# Minibinder mutations against an Acidovorax HPF/RaiA family ribosome-associated protein

Target sequence: MQILFKSRHPEAALMRDTVERRVRFALRRLNALVPRADVQLADVNGPRGGLDKRCQIALRTDGAGEVVVSSVAGDWRTALDEALARAVRHVLKVWRRATVARRGRHRPLALQG

Starting binder sequence: SLIREAFEKIAKKVVKQSKSKEEAKKLLLKEFGKFIDDNREAIVEAMKEEYGVNEDTPEEKVEILENRFIMNLGEDLMDILDELLNQ

A model of the two together, with the target as the first chain:
């Protein structure tokens, strides 16, 4: 899995290693299905009641197209973690539809079943 | 804790079986995934206790918190591996 990280914000840029590790742990079961992850951290607006950190994640999936999610939170770690959870949920949903119609097996720990 | 003890065993196994830091990190990720799968119920209960999850917690929030808890465990295991690799 190739992980690309972008940020225009100097504080968020310091999170590169944290972003890479958390992406690898969150997508640990999907590594073969997601050859590329693009993660962007941005400050969208400082004065909106403290919800001013945005994380956008674009996952290139093998055979299922691109999944794009985002989350906004009061800090970078929370924005990242919420976006990752949504990304995993969306990829697993798409993957299960494409492959599980004739199987009862499932693999993800973070999902029901 | 039992998780910490298990993580120390996993990290030591990974160091013994690896010829480079890069190989060790790849093997660690595989062993971490197996640990999470083998201990799912205990991990979910530990997550619920840590974050105060109950029957009133929305399902989407539970999923976010579970993923966060698992990612935090992964970083804890990586820290133990890094300590062993830098000895």
């Amino acid at each position: 899995m190739q992980i690309l990280f972008k940020s225009r914000h100097p504080e968020a840029a310091l999170m590169r290693d944290t972003v890479e590790r958390r992406v690898r742990f969150a997508l640990r079961r999907l590594n073969a299905l997601v050859p590329r992850a693009d993660v962007q951290l941005a400050d969208v607006n400082g004065p909106r009641g403290g919800l001013d950190k945005r994380c956008q994640i674009a996952l290139r999936t093998d055979g299922a197209g691109e999944v794009v999610v985002s989350s906004v939170a009061g800090d970078w770690r929370t924005a990242l973690d919420e976006a990752l959870a949504r990304a995993v949920r969306h990829v697993l949903k798409v993957w299960r539809r494409a492959t599980v119609a004739r199987r009862g097996r499932h693999r993800p720990l973070a999902l029901q079943g | 804790s039992l998780i910490r003890e298990a993580f120390e065993k996993i990290a030591k196994k990974v160091v013994k079986q690896s010829k480079s830091k890069e190989e060790a990190k790849k093997l660690l990720l595989k062993e971490f995934g197996k640990f999470i799968d083998d201990n799912r119920e205990a991990i979910v209960e530990a997550m619920k206790e840590e974050y105060g999850v109950n029957e009133d917690t929305p399902e989407e929030k539970v999923e976010i918190l579970e993923n966060r808890f698992i990612m935090n465990l992964g970083e804890d295991l990586m820290d133990i591996l890094d300590e062993l690799l830098n000895q």

All structures were computed, and every change in binding was predicted rather than measured.

## E59L, N67D and R68Y

The first mutant changed E to L at position 59, N to D at position 67 and R to Y at position 68. It was predicted to bind far worse than the starting design, the initial reference. On binder helix 3, N67 had rested against target A85 and R68 had formed a salt bridge with target D81, while E59 had no stable partner. The mutant could not be placed reliably, but removing a positive charge and adding a negative one near D81 was a plausible cause.

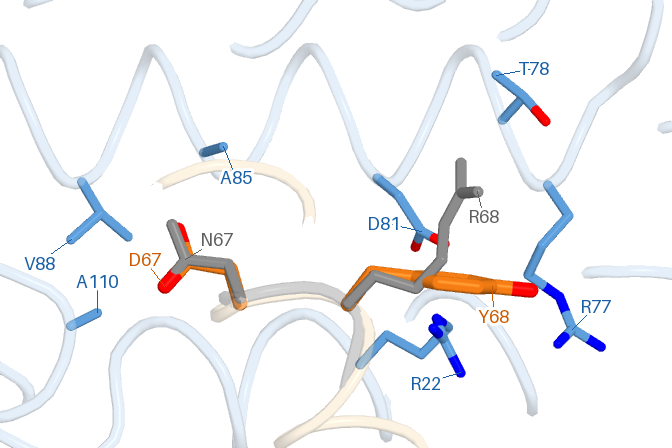
R to Y at position 68 and N to D at position 67, overlaid on the reference pose near target D81 and A85, with old side chains gray, new ones orange and target residues blue. These views use one predicted model apiece and draw its polar contacts as dashes; the text counts only contacts that most of the models share.

## I70R, M71Y and G74M

Changing I to R at position 70, M to Y at position 71 and G to M at position 74 left the mutant far behind in the prediction. Binder M71 had nestled among target R22, A26, D81 and L84, whereas I70 and G74 only grazed target R28 and F25, respectively. No dependable complex emerged. The larger side chains may have crowded the interface.

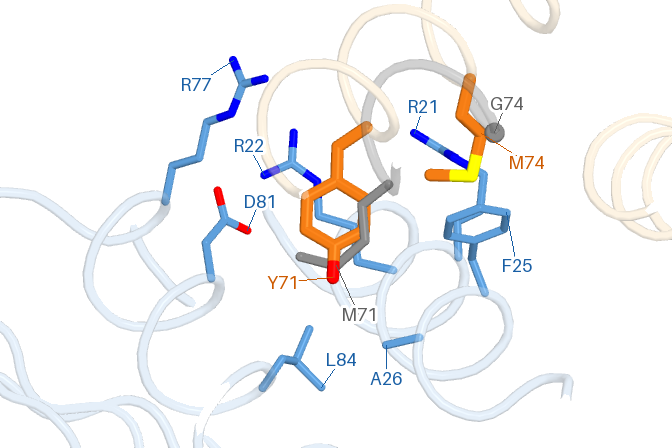
M to Y at position 71 and G to M at position 74, with target R22, F25, A26, D81 and L84.

## E66A, N72T and E75Q

With E to A at position 66, N to T at position 72 and E to Q at position 75, predicted binding was much worse. Binder E66 had no regular contact, but N72 had hydrogen-bonded to target R22, and E75 had formed salt bridges with target R21 and R22. Glutamine has glutamate's reach without its charge, so weaker attraction may have contributed, although the mutant's placement was uncertain.

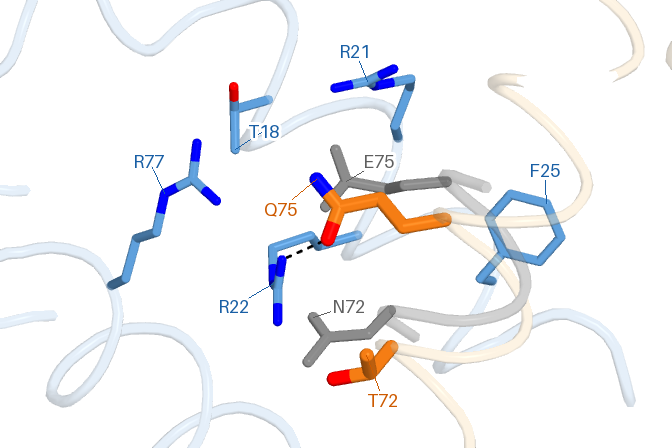
E to Q at position 75 and N to T at position 72, with target R21, R22 and F25.

## L29I, E59F and E75D

This mutant carried L to I at position 29, E to F at position 59 and E to D at position 75, and came out far behind in the prediction. L29, on binder helix 2, had lain against target F25 and R28. Isoleucine branches closer to the backbone, and aspartate may have been too short for the target arginines that E75 reached. There was no trustworthy structure to check either idea.

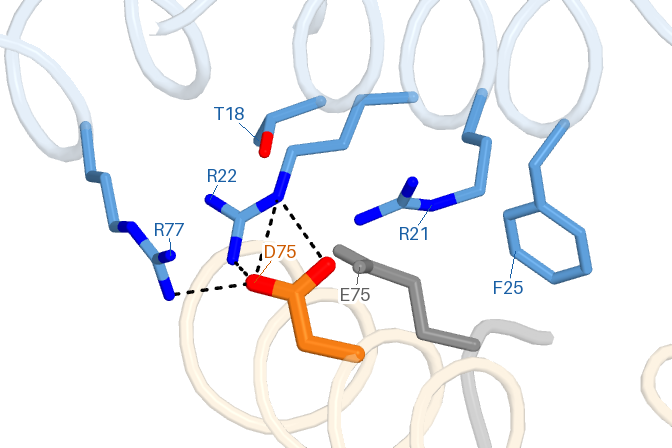
E to D at position 75, with target R21, R22 and F25.

## D37Y, E59H and N72D

Mutating D to Y at position 37, E to H at position 59 and N to D at position 72 made predicted binding far worse. Tyrosine could not reproduce the salt bridge from binder D37 to target R29. Aspartate at 72 might have seemed a good partner for target R22, but with three mutations and an unresolved binding mode, its own effect was unknown.

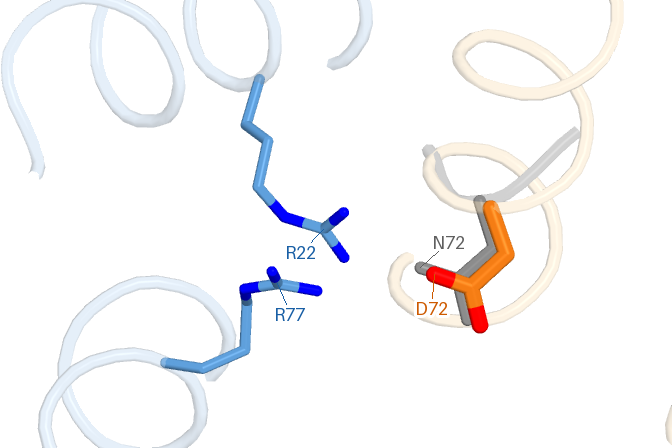
N to D at position 72, superimposed on the reference pose beside target R22 and R77.

## F32L, D37E and N72S

The combination of F to L at position 32, D to E at position 37 and N to S at position 72 was predicted to bind much worse. Binder F32 had leaned on target F25 and R28, both good partners for an aromatic ring. The mutant found no convincing orientation, perhaps because leucine lacked that flat surface or serine fell short of target R22.

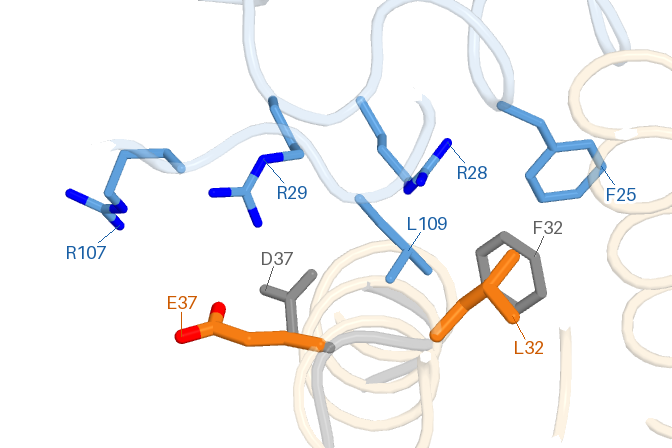
D to E at position 37 and F to L at position 32, laid over the reference pose near target F25, R28 and R29.

## E59R, I64A and R68E

A mutant with E to R at position 59, I to A at position 64 and R to E at position 68 fell far behind in the prediction. Its geometry was uncertain, but the reference suggested two costs. Alanine offered less surface where binder I64 had met target E82 and A85, and the charge reversal at 68 probably turned attraction to target D81 into repulsion.

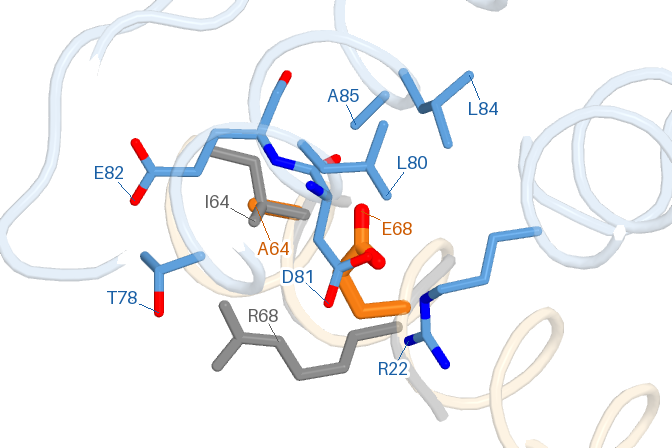
R to E at position 68 and I to A at position 64, overlaid on the reference pose near target D81, E82 and A85.

## R40D, E59R and M71D

Predicted binding was far worse after R to D at position 40, E to R at position 59 and M to D at position 71. Of these binder residues, only M71 had consistently touched the target. Aspartate there would have brought a negative charge close to target D81 and the nonpolar A26 and L84, a possible reason why no reliable complex was obtained.

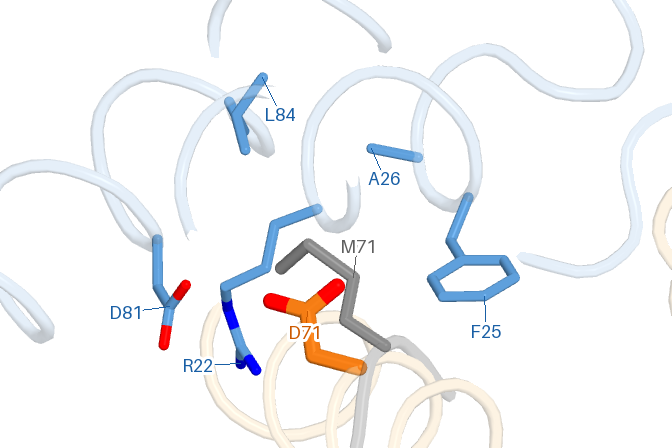
M to D at position 71, set on the reference pose among target R22, A26, D81 and L84.

## D37N, E60D and N67D

Together, D to N at position 37, E to D at position 60 and N to D at position 67 came out far behind in the prediction. They neutralized the binder's partner for target R29, shortened its partner for target R86 and put a charge beside target A85. Any of these could have mattered, and the mutant's position on the target was undetermined.

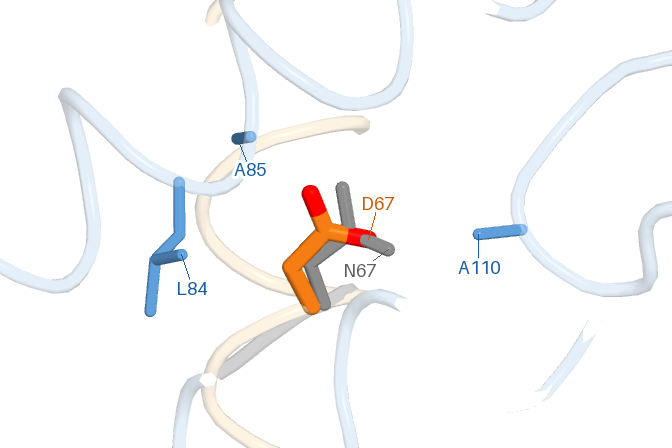
N to D at position 67, overlaid on the reference pose by target L84 and A85.

## L29E, R40V and E75Y

The mutant with L to E at position 29, R to V at position 40 and E to Y at position 75 was predicted to bind far worse. Binder E29 kept contact with target R28 but lost F25, and V40 had no stable partner. Binder Y75 still lay against target R22 and F25, without the salt bridges to R21 and R22.

The binder also shifted: its E60 switched from target R86 to R89, and its I64 left target E82 and A85 for R86. The new contacts apparently did not make up for those lost.

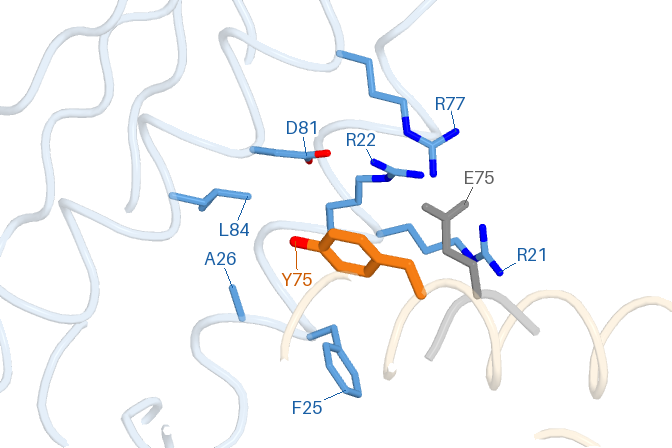
E to Y at position 75, with target R21, R22 and F25.

## F32Y, E63D and R68V

Changing F to Y at position 32, E to D at position 63 and R to V at position 68 gave much worse predicted binding. Valine could not pair with target D81, aspartate had less reach toward target R89, and tyrosine added a hydroxyl near target F25 and R28. Without a credible structure, these remained only candidate explanations.

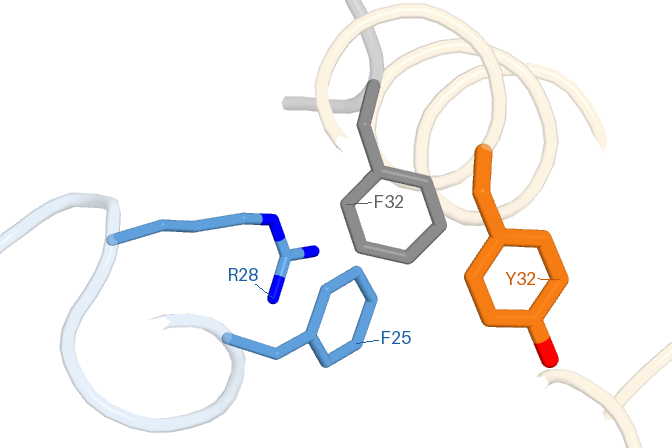
F to Y at position 32, with target F25 and R28.

## L29Y, I64T and M71T

With L to Y at position 29, I to T at position 64 and M to T at position 71, the mutant came out ahead in the prediction and became the reference. Binder Y29 lay against target R24 and F25 instead of F25 and R28, and T64 kept target E82 but gave up A85. Binder T71 hydrogen-bonded to target R22 and touched F25 and A26, no longer reaching D81 or L84. Elsewhere, binder N67 gained a hydrogen bond to the backbone of target D81, and binder I70 settled against target R28.

Threonine is small and uncharged, with both a hydroxyl and a methyl group, which may have suited this partly polar site better than tyrosine or aspartate. Its contribution could not be separated from the other two mutations.

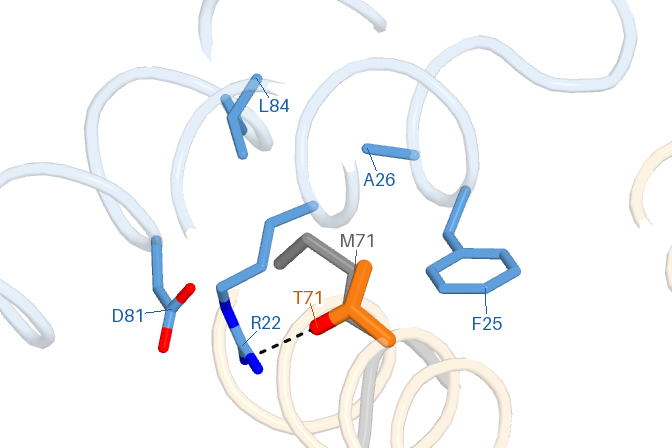
M to T at position 71, with target R22, F25, A26, D81 and L84.

## R40F, R68K and E75V

Against the new reference, R to F at position 40, R to K at position 68 and E to V at position 75 made predicted binding far worse. Binder R40 had sat near the like-charged target R28, so replacing it might have helped, and lysine kept a positive charge for target D81. Valine, however, could not form salt bridges with target R21 and R22. That loss was a likely factor, though the complex was poorly defined.

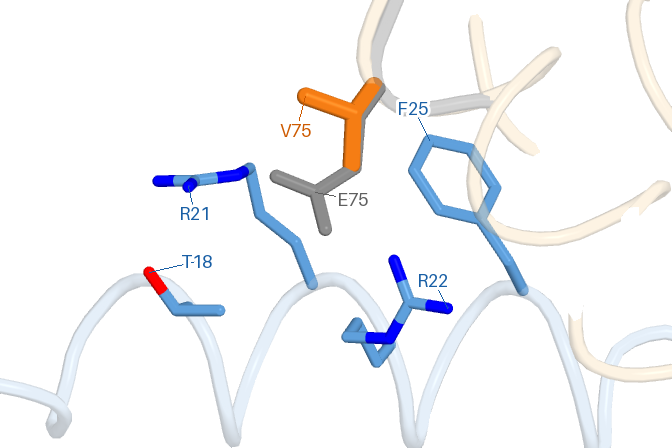
E to V at position 75, superimposed on the reference pose near target R21, R22 and F25.

## Y29F, F32Y and E75D

Mutating Y to F at position 29, F to Y at position 32 and E to D at position 75 put the mutant far behind in the prediction. Both binder rings that had flanked target F25 remained aromatic, and position 75 remained acidic, yet no reliable placement was found. As with the earlier aspartate at 75, charge may have been insufficient without reach, though the ring hydroxyls could also have mattered.

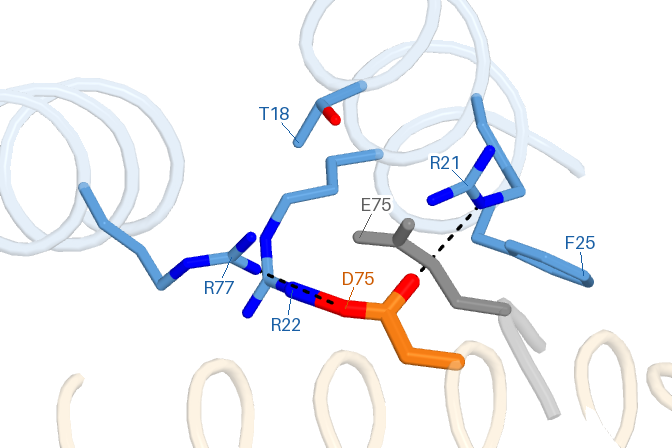
E to D at position 75, with target T18, R21, R22 and F25.

## F32W, G33D and E75W

The mutant combining F to W at position 32, G to D at position 33 and E to W at position 75 was predicted to bind much worse. Binder G33 had only brushed target R28, which an aspartate could in principle attract. Any such benefit was perhaps outweighed by two bulky tryptophans and the missing charge at 75, but the structure was too uncertain to tell.

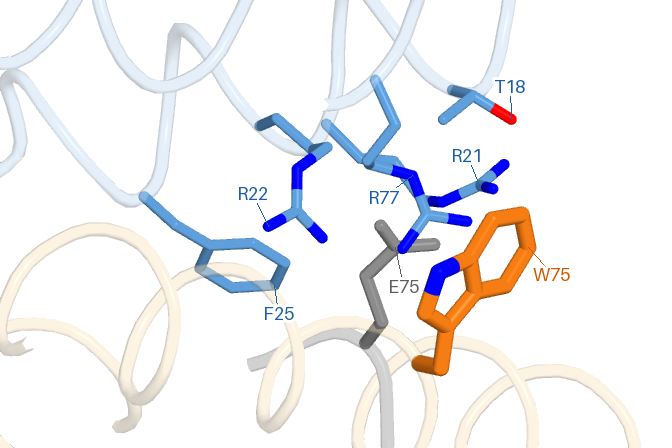
E to W at position 75, laid over the reference pose near target R21, R22 and F25.

## D37N, E63D and I70Y

With D to N at position 37, E to D at position 63 and I to Y at position 70, the mutant came out far behind in the prediction. Binder D63 retained the salt bridge to target R89, and Y70 still met target R28. Position 37 merely traded a faint contact with target R29 for one with G113. These small differences did not explain so large a drop.

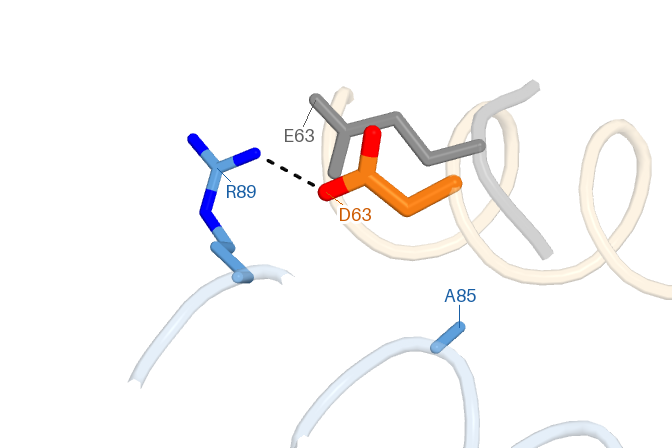
E to D at position 63, with target A85 and R89.

## G33A, N67V and M78F

The mutant with G to A at position 33, N to V at position 67 and M to F at position 78 was predicted to bind far better and became the reference. The new methyl group of binder A33 rested on target R28. Binder V67 gave up asparagine's hydrogen bond but fitted against target D81, L84 and A85, while binder T64 also reached D81. Binder F78 touched target R21 but not F25, and binder E75 lost its salt bridge to target R22.

Closer nonpolar packing seemed to outweigh the lost polar contacts, and alanine may also have steadied helix 2 relative to glycine. None of the three mutations was tested alone.

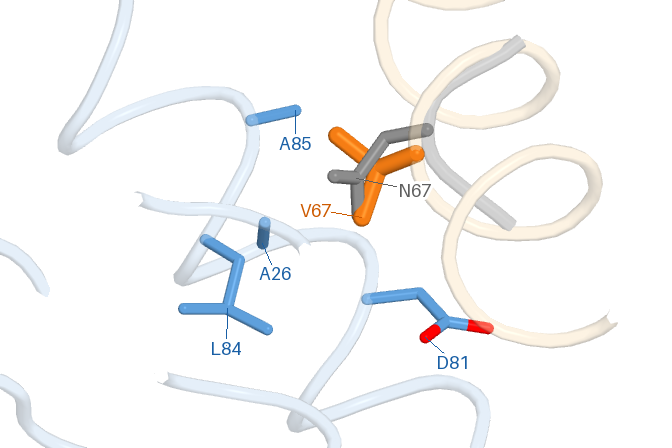
N to V at position 67, with target A26, D81, L84 and A85.

## Y29V, E66I and F78V

Changing Y to V at position 29, E to I at position 66 and F to V at position 78 gave worse predicted binding. Binder V29 kept target F25 but lost R24, V78 touched target R21 and F25, and position 66 still had no lasting contact. Binder E75 regained its salt bridge to target R22, while binder V67 lost target D81 and L84. This again suggested that the packing was worth more than that particular salt bridge.

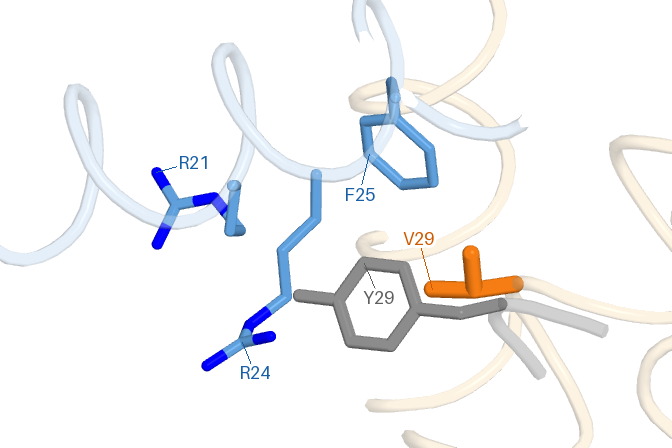
Y to V at position 29, with target R21, R24 and F25.

## F32W, E63N and R68Y

A mutant carrying F to W at position 32, E to N at position 63 and R to Y at position 68 fell far behind in the prediction. Binder E63 had paired with target R89, and R68 had paired with target D81 while hydrogen-bonding to T78. No dependable arrangement emerged, possibly because both charges were gone or because tryptophan crowded target F25 and R28.

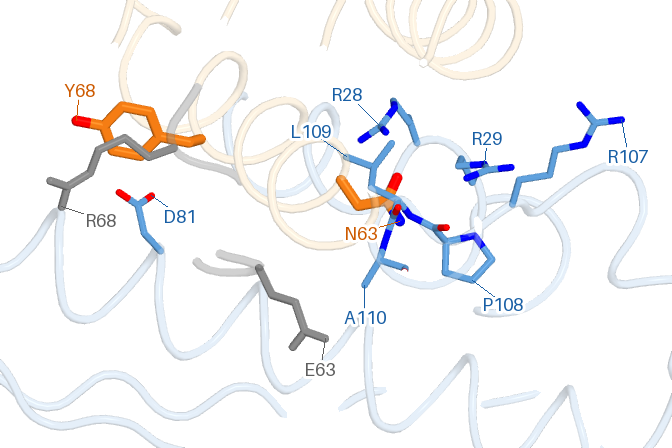
R to Y at position 68 and E to N at position 63, overlaid on the reference pose with target R28, R29 and D81.

## The resulting design and what the predictions favored

The best design was predicted to bind far better than the start, with a confidently modelled interface. It carried Y29, T64 and T71 from one mutant, and A33, V67 and F78 from another.

Final binder sequence: SLIREAFEKIAKKVVKQSKSKEEAKKLLYKEFAKFIDDNREAIVEAMKEEYGVNEDTPEEKVETLEVRFITNLGEDLFDILDELLNQ

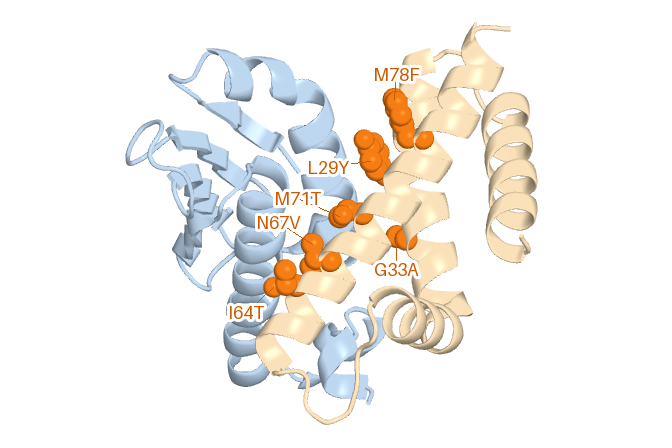
The whole final complex, with the target pale blue, the binder pale orange and side chains that differ from the start as orange spheres.

On binder helix 2, the predictions favored aromatic and nonpolar cover for target R24, F25 and R28: tyrosine at 29, phenylalanine at 32, alanine at 33 and isoleucine at 36. On helix 3, they favored compact side chains, with T64 against target D81 and E82, V67 against target D81, L84 and A85, and T71 against target R22, F25 and A26. Binder I70 and F78 added packing on target R28 and R21, respectively.

Around this packing, the favored designs kept complementary polar residues: binder E75 for target R21, E63 for target R89, R68 for target D81 and T78, and N72 for target R22.

Because mutations always came in threes, the evidence on any one position was indirect. Within that limit, the predictions argued against replacing binder F32, E63, R68, N72 or E75, even with similar residues, against an acid at 29, 67 or 71, and against a bulky ring at 70 or 71.